# Antibody Fv variants against a Hyphomonadaceae UrcA family protein

The starting design is an antibody Fv that sits across loops and strands of a UrcA family protein from Hyphomonadaceae. All structures and binding effects here are computational estimates that only experiments could confirm.

Target: MMFRFAALFAATALAAMPAAASTLFTAELQTPVEETTRIAAYDAIWICEADTCEAVLNRRTATVRVCKRVVEELGPINAFGTTSDPLTEDEITECNASLN

Starting design: VH: EVQLVESGGGLVQPGGSLRLSCAASGFTFSSFWMNWVRQAPGKGLEWVGEIEDKADDYTTHYAESVKGRFTISRDDSKNSLYLQMNSLKTEDTAVYYCAREVSKYDSSGNLPKGFDPWGQGTTVTVSS VL: DIVMTQTPLSLSVTPGQPASISCKSSQSLLAIFGITFLNWVLQKPGQSPQRLIYEASNRLSGVPDRFSGSGSGTDFTLKISRVEAEDVGVYYCMQVLDYFTFGQGTKLEIK

A model of the two together, with the target as the first chain:
């Protein structure tokens, strides 16, 4: 069985768009990437190394709604949020459920 | 010229209330997140709270030391930021600064996240 | 919460001599994409705070080049190569990764 990481899109056009950014968000992937990967999700560019993806989003709080939009592009995750506002285990389960 | 000017400081007894204002000019106030920071006499800087812009429904966040007692609000039509302080304690004695949060990429691709500018401050004294 | 710890808390320097201020964070401030979420702020006597450095090492316009910031991860340093009388004040490190937390401040005085 081959897992395909999110392709490096020519979404460099999205990476070039100026976006208001204020908070570092982190996602922990269930399936690590093999090399540094850029993924466009939730109007931001996520930079992924191994099992960790990071982006700056124009919001302070992590919600299941935001997480669901992010995992559409990143794939299933083990953790999501900010240092002070991580999703709970139940919220992570709900977030990943959108992928079914 | 970007400016922030605080007002409304004064002397108040413990348990009292006070409302601070911050008048903004020289920038598009409605597009920025705004913050309050305080400094007790002879002490360091302490972040008090933040209010987001209209796009994020003016959501507020507070330091634990003031949660439930302080309320941040803004009126974009007046370019004004407010801090309502209730149930004041002597440890709330401080100079209160408003600050504009910079969080946008600049033309060189840098992200100079932080406070720029700071206001001049207004003094709140809570004592019997 | 991210805790910021500064050393020393007070520093007295002969004019023309160097000064160094250390700041440590309770967790890494470095993002994978290379941004370090650390500011240095100066409060001169009787004045409001003003930002000197963002991203640990980037000076704002108008900040003299005798100021240099360095470090990544959890350990940061602000250096002043030759202290001048106008440099007196209190220096704060400030994390901007998750809300905002200041160090205790370092008071710089001239001997």
């Amino acid at each position: 069985m081959m897992f395909r990481f999110a392709a490096l899109f020519a979404a460099t056009a999205l990476a070039a768009m100026p976006a208001a950014a204020s908070t570092l968000f982190t996602a922990e992937l269930q399936t690590p990437v093999e090399e540094t990967t850029r993924i466009a999700a939730y109007d931001a560019i996520w930079i992924c190394e191994a099992d960790t993806c990071e982006a700056v989003l124009n919001r302070r709080t992590a919600t299941v709604r935001v997480c669901k939009r992010v995992v559409e592009e990143l794939g299933p995750i083990n953790a999501f949020g900010t240092t002070s506002d991580p999703l709970t285990e139940d919220e992570i389960t709900e977030c990943n459920a959108s992928l079914n | 010229e970007v400016q922030l000017v605080e007002s409304g400081g004064g002397l108040v007894q413990p348990g009292g209330s006070l409302r601070l204002s911050c008048a903004a000019s020289g920038f598009t106030f409605s597009s920025f997140w705004m913050n309050w920071v305080r400094q007790a006499p002879g002490k360091g800087l302490e972040w008090v709270g933040e209010i987001e812009d209209k796009a994020d429904d003016y959501t507020t966040h507070y330091a634990e030391s003031v949660k439930g007692r302080f309320t941040i609000s803004r009126d974009d039509s007046k370019n004004s930021l407010y801090l309502q302080m209730n149930s004041l304690k002597t440890e709330d004695t401080a100079v209160y600064y408003c600050a504009r949060e910079v969080s946008k990429y600049d033309s060189s691709g840098n992200l100079p996240k932080g406070f720029d500018p700071w206001g001049q401050g207004t003094t709140v004294t809570v004592s019997s | 919460d991210i805790v910021m710890t500064q050393t020393p808390l007070s520093l007295s320097v002969t004019p023309g001599q160097p000064a160094s201020i250390s700041c440590k964070s309770s967790q890494s401030l470095l993002a994978i994409f290379g941004i370090t979420f650390l500011n240095w702020v100066l409060q001169k006597p009787g004045q409001s705070p003003q930002r000197l450095i963002y991203e640990a090492s980037n000076r704002l316009s108008g900040v003299p080049d005798r100021f240099s910031g360095s470090g990544s991860g959890t350990d940061f340093t602000l250096k002043i190569s030759r202290v001048e009388a106008e440099d007196v004040g209190v220096y704060y490190c400030m994390q901007v990764l998750d809300y905002f937390t200041f160090g205790q401040g370092t008071k710089l005085e001239i001997k």

The prefixes H: and L: mark the binder's heavy and light chains, and unprefixed residues belong to the target. Numbering is sequential along each chain.

H:Trp33, H:His61 and L:Tyr99 surround Arg60, which forms salt bridges with H:Glu50 and H:Glu101. CDR-H3 meets Ser22, CDR-L3 reaches Thr83 and Ser84, and CDR-L1 covers the strand residues Leu24, Ile47 and Glu54.

## Round 1

H:Leu111→Val + L:Phe100→Gln is predicted to impair binding. H:Leu111 rests against Val56, while L:Phe100 only grazes Arg60. The variant cannot be placed reliably, so lost nonpolar contact is just a possible cause.

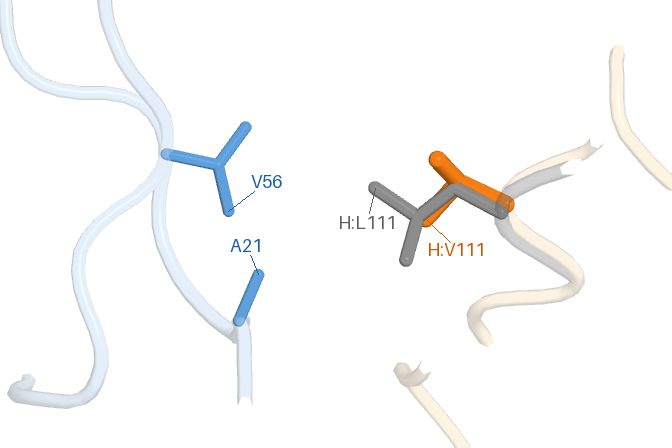
H:Leu111→Val overlaid on the earlier pose near Ala21 and Val56, with the old side chain gray, the new one orange and target residues blue. Here and below, any dashes link polar atoms that lie close in one sampled model; some don't hold up in repeat predictions, and the text doesn't count them.

## Round 2

H:Glu50→Tyr + L:Asp98→Thr is expected to reduce affinity. The swaps remove the carboxylate that pairs with Arg60 and the aspartate that hydrogen-bonds to Ser84. Either loss could matter, and the new pose is uncertain.

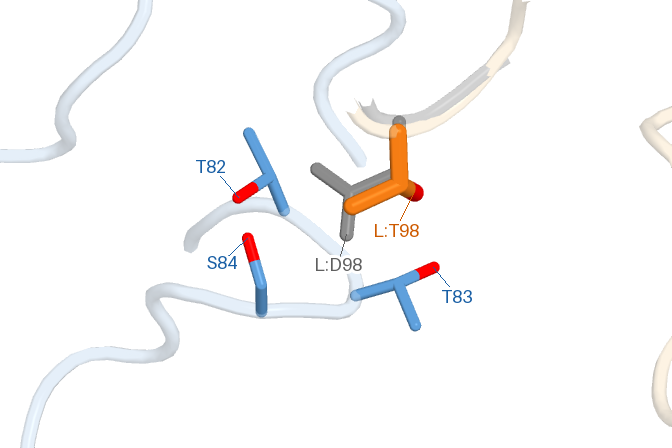
L:Asp98→Thr overlaid on the earlier pose near Thr82, Thr83 and Ser84.

## Round 3

With H:Asp56→Asn + L:Tyr99→Phe, the design is expected to be a much stronger binder and becomes the current lead. H:Asp56 hardly reaches Asn58, whereas asparagine, whose amide can act as a donor, hydrogen-bonds to its backbone. Either ring at L:99 lies against Arg60. Elsewhere, H:Lys104 gains contact with Ala19 and H:Leu111 leaves Val56. The new bond may explain the gain, although this round does not separate the swaps.

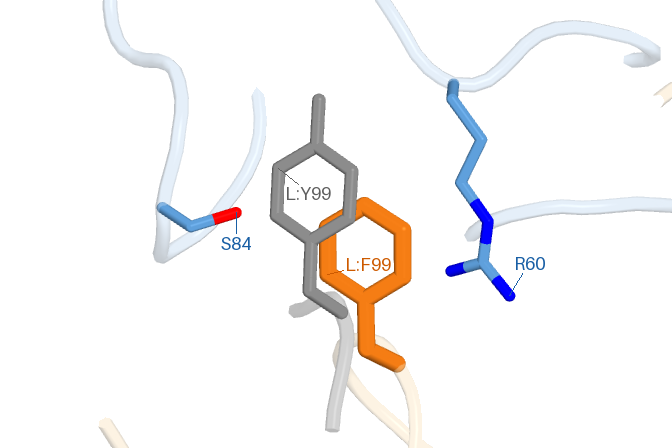
L:Tyr99→Phe beside Arg60 and Ser84.

## Round 4

H:Gly109→Ser + H:Lys113→Ser is predicted to be damaging. H:Lys113 hydrogen-bonds to the Ser22 backbone, but neither new serine holds a contact. The pose shifts, and H:Ser103 gives up contacts with Ser22 while bonding to Ala20. These losses apparently outweigh any relief from removing a positive charge near Arg60.

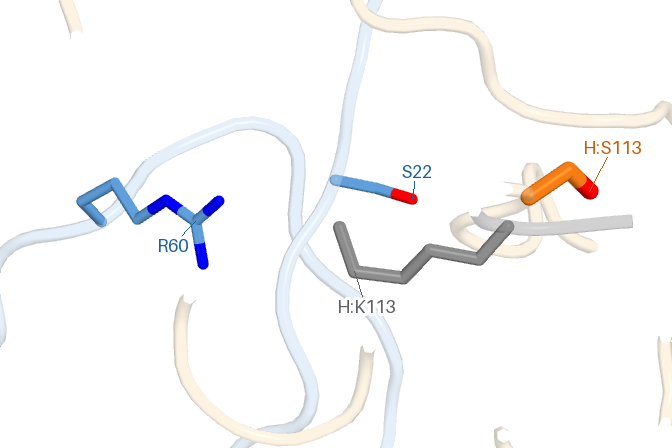
H:Lys113→Ser with Ser22 and Arg60.

## Round 5

L:Ala31→Tyr + L:Phe33→Asn is expected to reduce affinity sharply. Both original residues touch Leu24, and the phenylalanine also covers Ile47 and Glu54 through Val56. No dependable pose emerges; crowding by tyrosine and lost hydrophobic cover are both plausible.

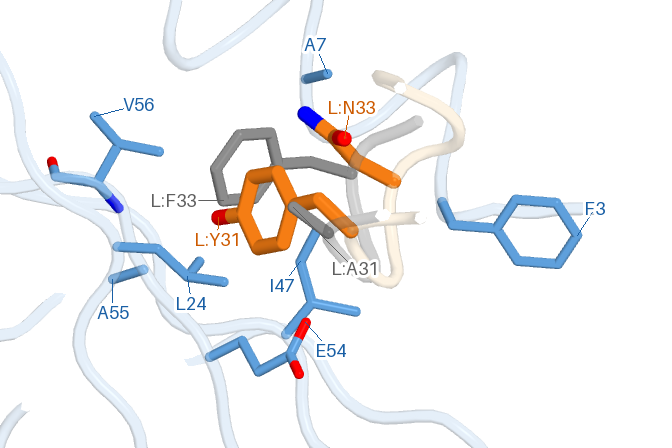
L:Ala31→Tyr + L:Phe33→Asn near Leu24, Ile47, Glu54 and Val56.

## Round 6

H:Ser107→Val + L:Ile32→Trp is predicted to impair binding severely. H:Ser107 has no lasting contact, whereas L:Ile32 nestles among Ile47, Glu49, Thr52 and Glu54. An indole may be too large there, though the variant's placement is unresolved.

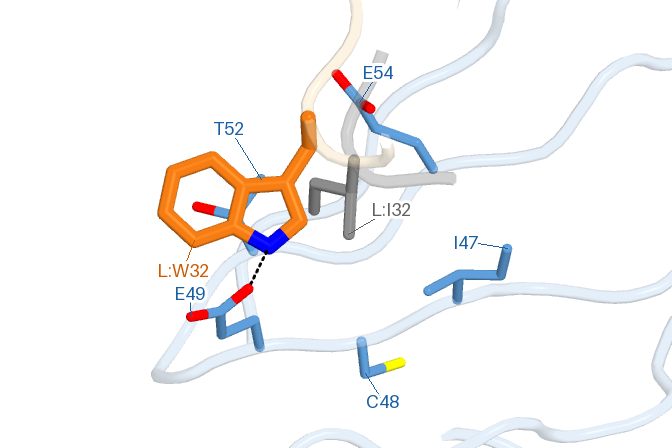
L:Ile32→Trp among Ile47, Glu49, Thr52 and Glu54.

## Round 7

The H:Trp33→Phe + L:Ile32→Asn variant is expected to be a far weaker binder. In the current lead, H:Trp33 spans Ala21, Asn58, Arg59 and Arg60, and L:Ile32 lies on the strands. A smaller ring and a polar amide could loosen both patches, but no reliable pose confirms this.

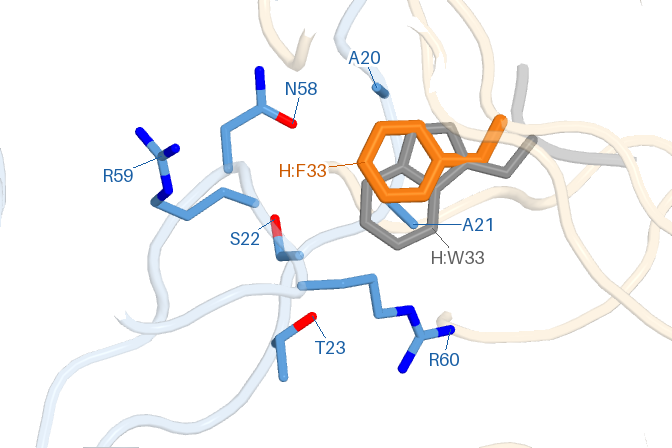
H:Trp33→Phe beside Ala21, Asn58, Arg59 and Arg60.

## Round 8

H:Asp106→Ile + L:Asp98→Tyr is predicted to be highly damaging. Of these aspartates, only L:Asp98 steadily engages the target, at Thr83 and Ser84. The new geometry is uncertain, but bulky tyrosine probably cannot reproduce its hydrogen bonds.

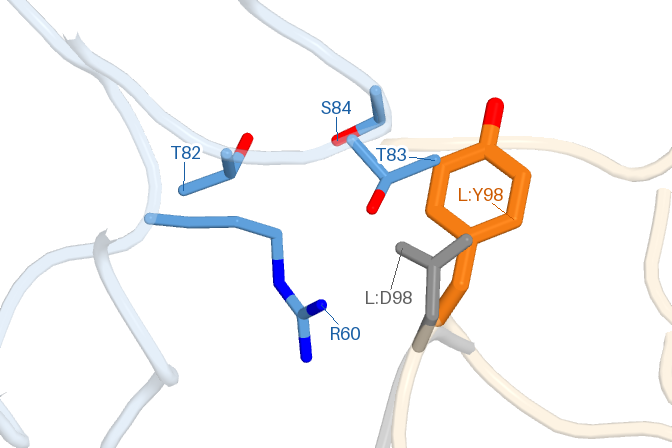
L:Asp98→Tyr with Arg60, Thr83 and Ser84.

## Round 9

H:Ser103→His + L:Phe33→Arg is expected to reduce affinity greatly. The small serine hydrogen-bonds to Ser22, and the phenylalanine covers Leu24 and Ile47. Without a trustworthy pose, excess bulk at the first site and buried charge at the second remain conjectures.

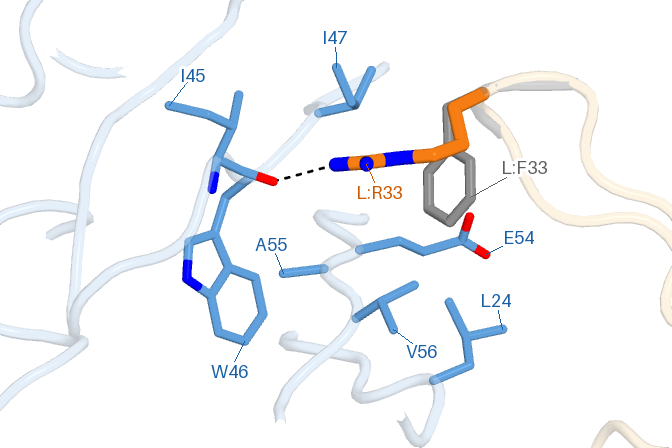
L:Phe33→Arg near Leu24, Ile47, Glu54 and Val56.

## Round 10

With H:Glu101→Asp + L:Phe33→Val, the design is expected to be a weaker binder. The shorter acid loses the Arg60 salt bridge, a likely cost, and the pose shifts. Valine keeps Leu24, Ile47 and Glu54 and bonds to Glu54 through its backbone, but no longer reaches Ala55 or Val56.

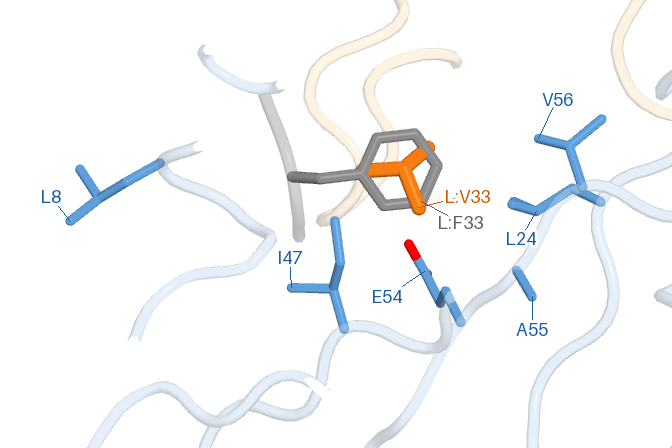
L:Phe33→Val with Leu24, Ile47, Glu54, Ala55 and Val56.

## Round 11

H:Gly109→Thr + L:Phe99→Tyr is predicted to be tolerated, with no clear change, and is not retained. H:109 still lacks a stable contact and tyrosine still meets Arg60, although H:Ser103 releases Ser22. That tyrosine returns at little apparent cost suggests H:Asn56 drives the gain in round 3.

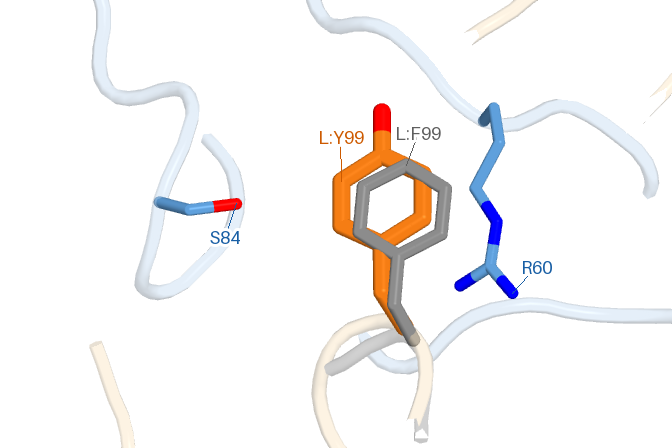
L:Phe99→Tyr beside Arg60 and Ser84.

## Round 12

H:Tyr105→Phe + H:Lys113→Ile is predicted to impair binding. Phenylalanine drops the tyrosine's contact with Val56. Isoleucine touches Ser22, but its side chain cannot replace the lysine's hydrogen bond, and the H:Ser103 backbone also loses its bond there. Either swap may contribute.

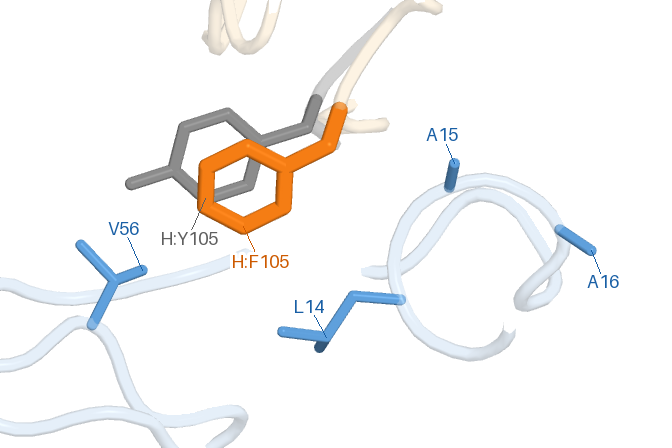
H:Tyr105→Phe with Leu14, Ala15, Ala16 and Val56.

## Round 13

H:Trp33→Gln + H:Asp106→Leu is predicted to be severely damaging. H:Asp106 has no persistent target partner, so losing the broad indole against Asn58 through Arg60 is the likelier cause. The variant cannot be positioned with confidence.

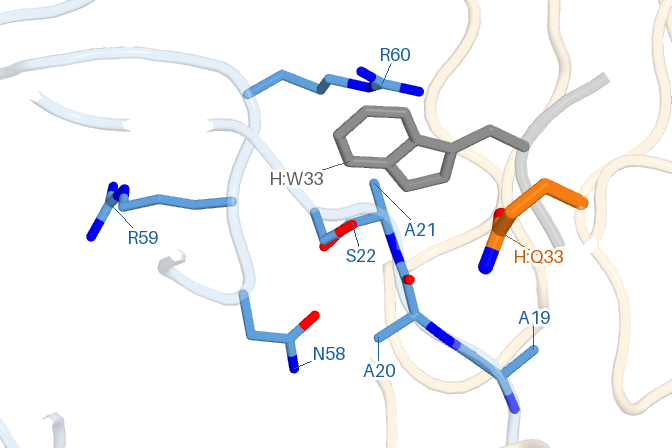
H:Trp33→Gln near Ala21, Asn58, Arg59 and Arg60.

## Round 14

H:Lys104→Phe + L:Phe33→Ile is expected to enhance affinity, and both swaps enter the current lead. H:Phe104 meets Ala19 as lysine does, but without a charge beside that nonpolar residue. L:Ile33 gives up Ala55 and Val56, keeps Leu24, Ile47 and Glu54, and hydrogen-bonds to Glu54 through its backbone. Either change could help, despite a lost bond between the H:Ser103 backbone and Ser22.

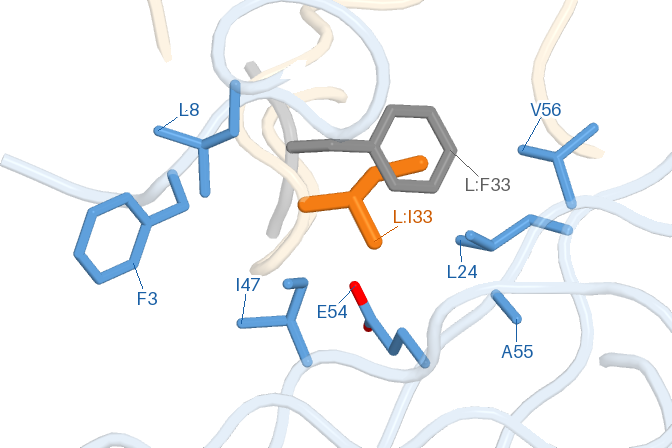
L:Phe33→Ile among Leu24, Ile47, Glu54 and Val56.

## Round 15

The L:Ile33→Tyr + L:Phe99→Arg variant is expected to be a much weaker binder. Tyrosine retains Leu24 and Ile47 but loses Glu54, including the backbone bond. The new arginine bonds to Ser84 instead of lying against Arg60, perhaps because like charges repel.

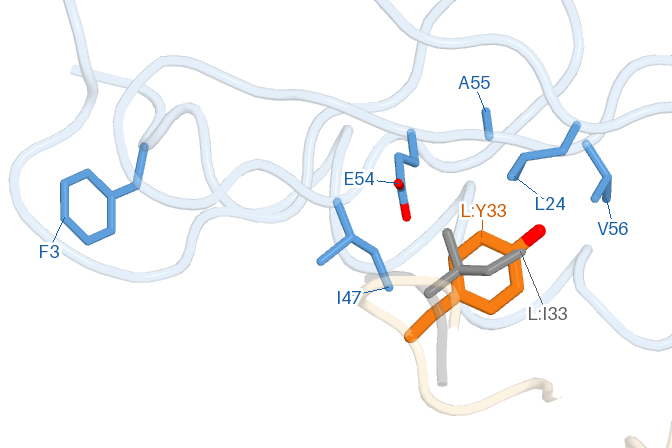
L:Ile33→Tyr with Leu24, Ile47, Glu54 and Ala55.

## Round 16

H:Phe32→Tyr + H:Lys113→Met is expected to reduce affinity. Either ring at H:32 merely brushes Ala19. Methionine approaches lysine in length but cannot donate its hydrogen bond to the Ser22 backbone, a loss shared with serine and isoleucine at this position.

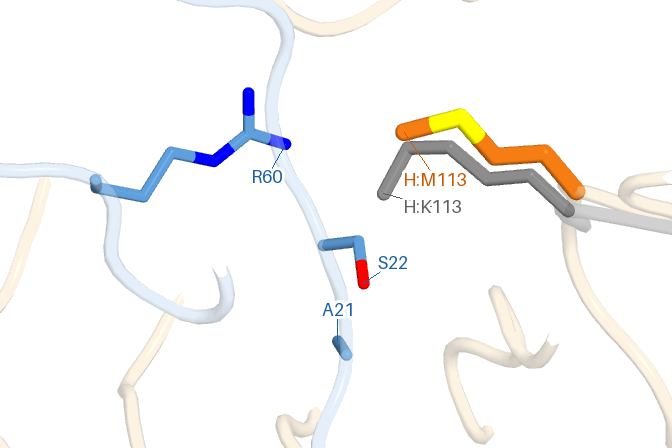
H:Lys113→Met near Ala21, Ser22 and Arg60.

## Round 17

H:Phe32→Tyr + L:Phe99→Pro is predicted to leave binding about unchanged, and the current lead stands. H:32 loses its marginal contact with Ala19, and proline only skims Arg60, so an aromatic ring at L:99 seems dispensable. Tolerance of H:Tyr32 here also points to the lysine swap as the cost in round 16.

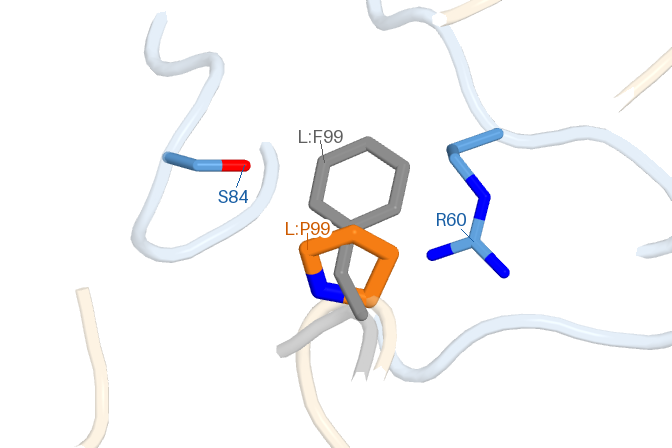
L:Phe99→Pro beside Arg60 and Ser84.

## Round 18

H:Trp33→Asn + L:Ile32→Val is predicted to impair binding greatly. Asparagine forfeits the tryptophan's contacts and only grazes Ser22. Valine loses Thr52 but preserves the other strand contacts and the backbone bond to Glu54, so the heavy-chain swap probably costs more.

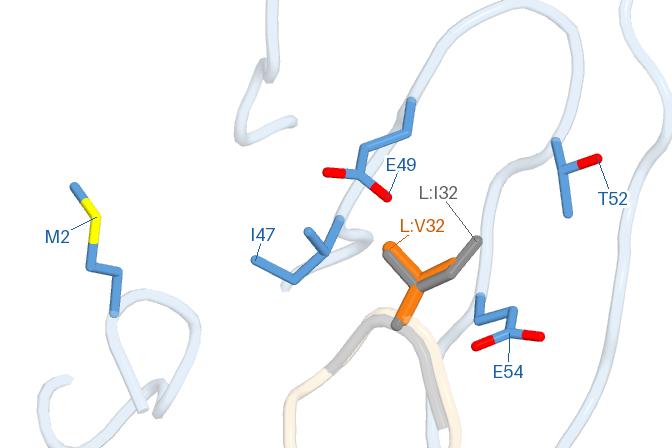
L:Ile32→Val among Ile47, Glu49, Thr52 and Glu54.

## The final design and what the target favors

The best design overall comes from round 14 and carries H:Asp56→Asn + H:Lys104→Phe + L:Phe33→Ile + L:Tyr99→Phe. It is expected to be a much stronger binder than the start, with moderate confidence in its modelled interface.

Final design: VH: EVQLVESGGGLVQPGGSLRLSCAASGFTFSSFWMNWVRQAPGKGLEWVGEIEDKANDYTTHYAESVKGRFTISRDDSKNSLYLQMNSLKTEDTAVYYCAREVSFYDSSGNLPKGFDPWGQGTTVTVSS VL: DIVMTQTPLSLSVTPGQPASISCKSSQSLLAIIGITFLNWVLQKPGQSPQRLIYEASNRLSGVPDRFSGSGSGTDFTLKISRVEAEDVGVYYCMQVLDFFTFGQGTKLEIK

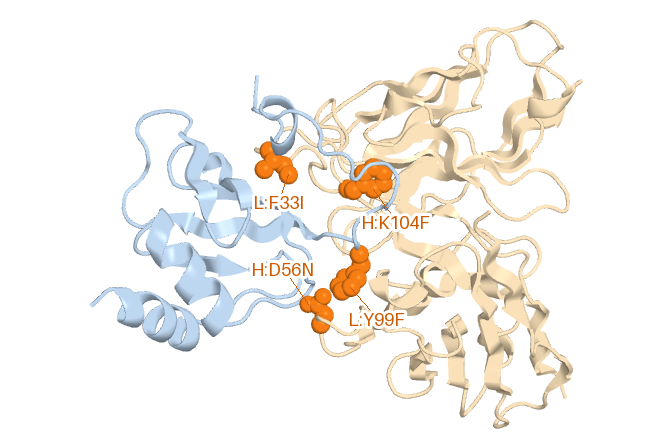
The final complex, with the target pale blue, the binder pale orange and side chains that differ from the start as orange spheres.

Because the swaps come in pairs, preferences at single positions are inferences. Around the Arg60 loop, the predictions favor a broad tryptophan at H:33, glutamates at H:50 and H:101 for salt bridges, and asparagine at H:56 to bond with the Asn58 backbone. They also favor keeping the hydrogen bonds from H:Lys113 to Ser22 and from L:Asp98 to Ser84.

On the strands around Leu24 and Ile47, the preferred side chains are hydrophobic and moderate in size, with isoleucine at both L:32 and L:33 and their backbones bonded to Glu54. Phenylalanine appears to suit H:104, while H:32 accepts tyrosine and L:99 accepts tyrosine or proline.

The predictions argue against shrinking H:Trp33, shortening or removing the acids at Arg60, or placing arginine beside it. They likewise disfavor uncharged replacements for H:Lys113 and polar, charged or oversized side chains at L:31 through L:33.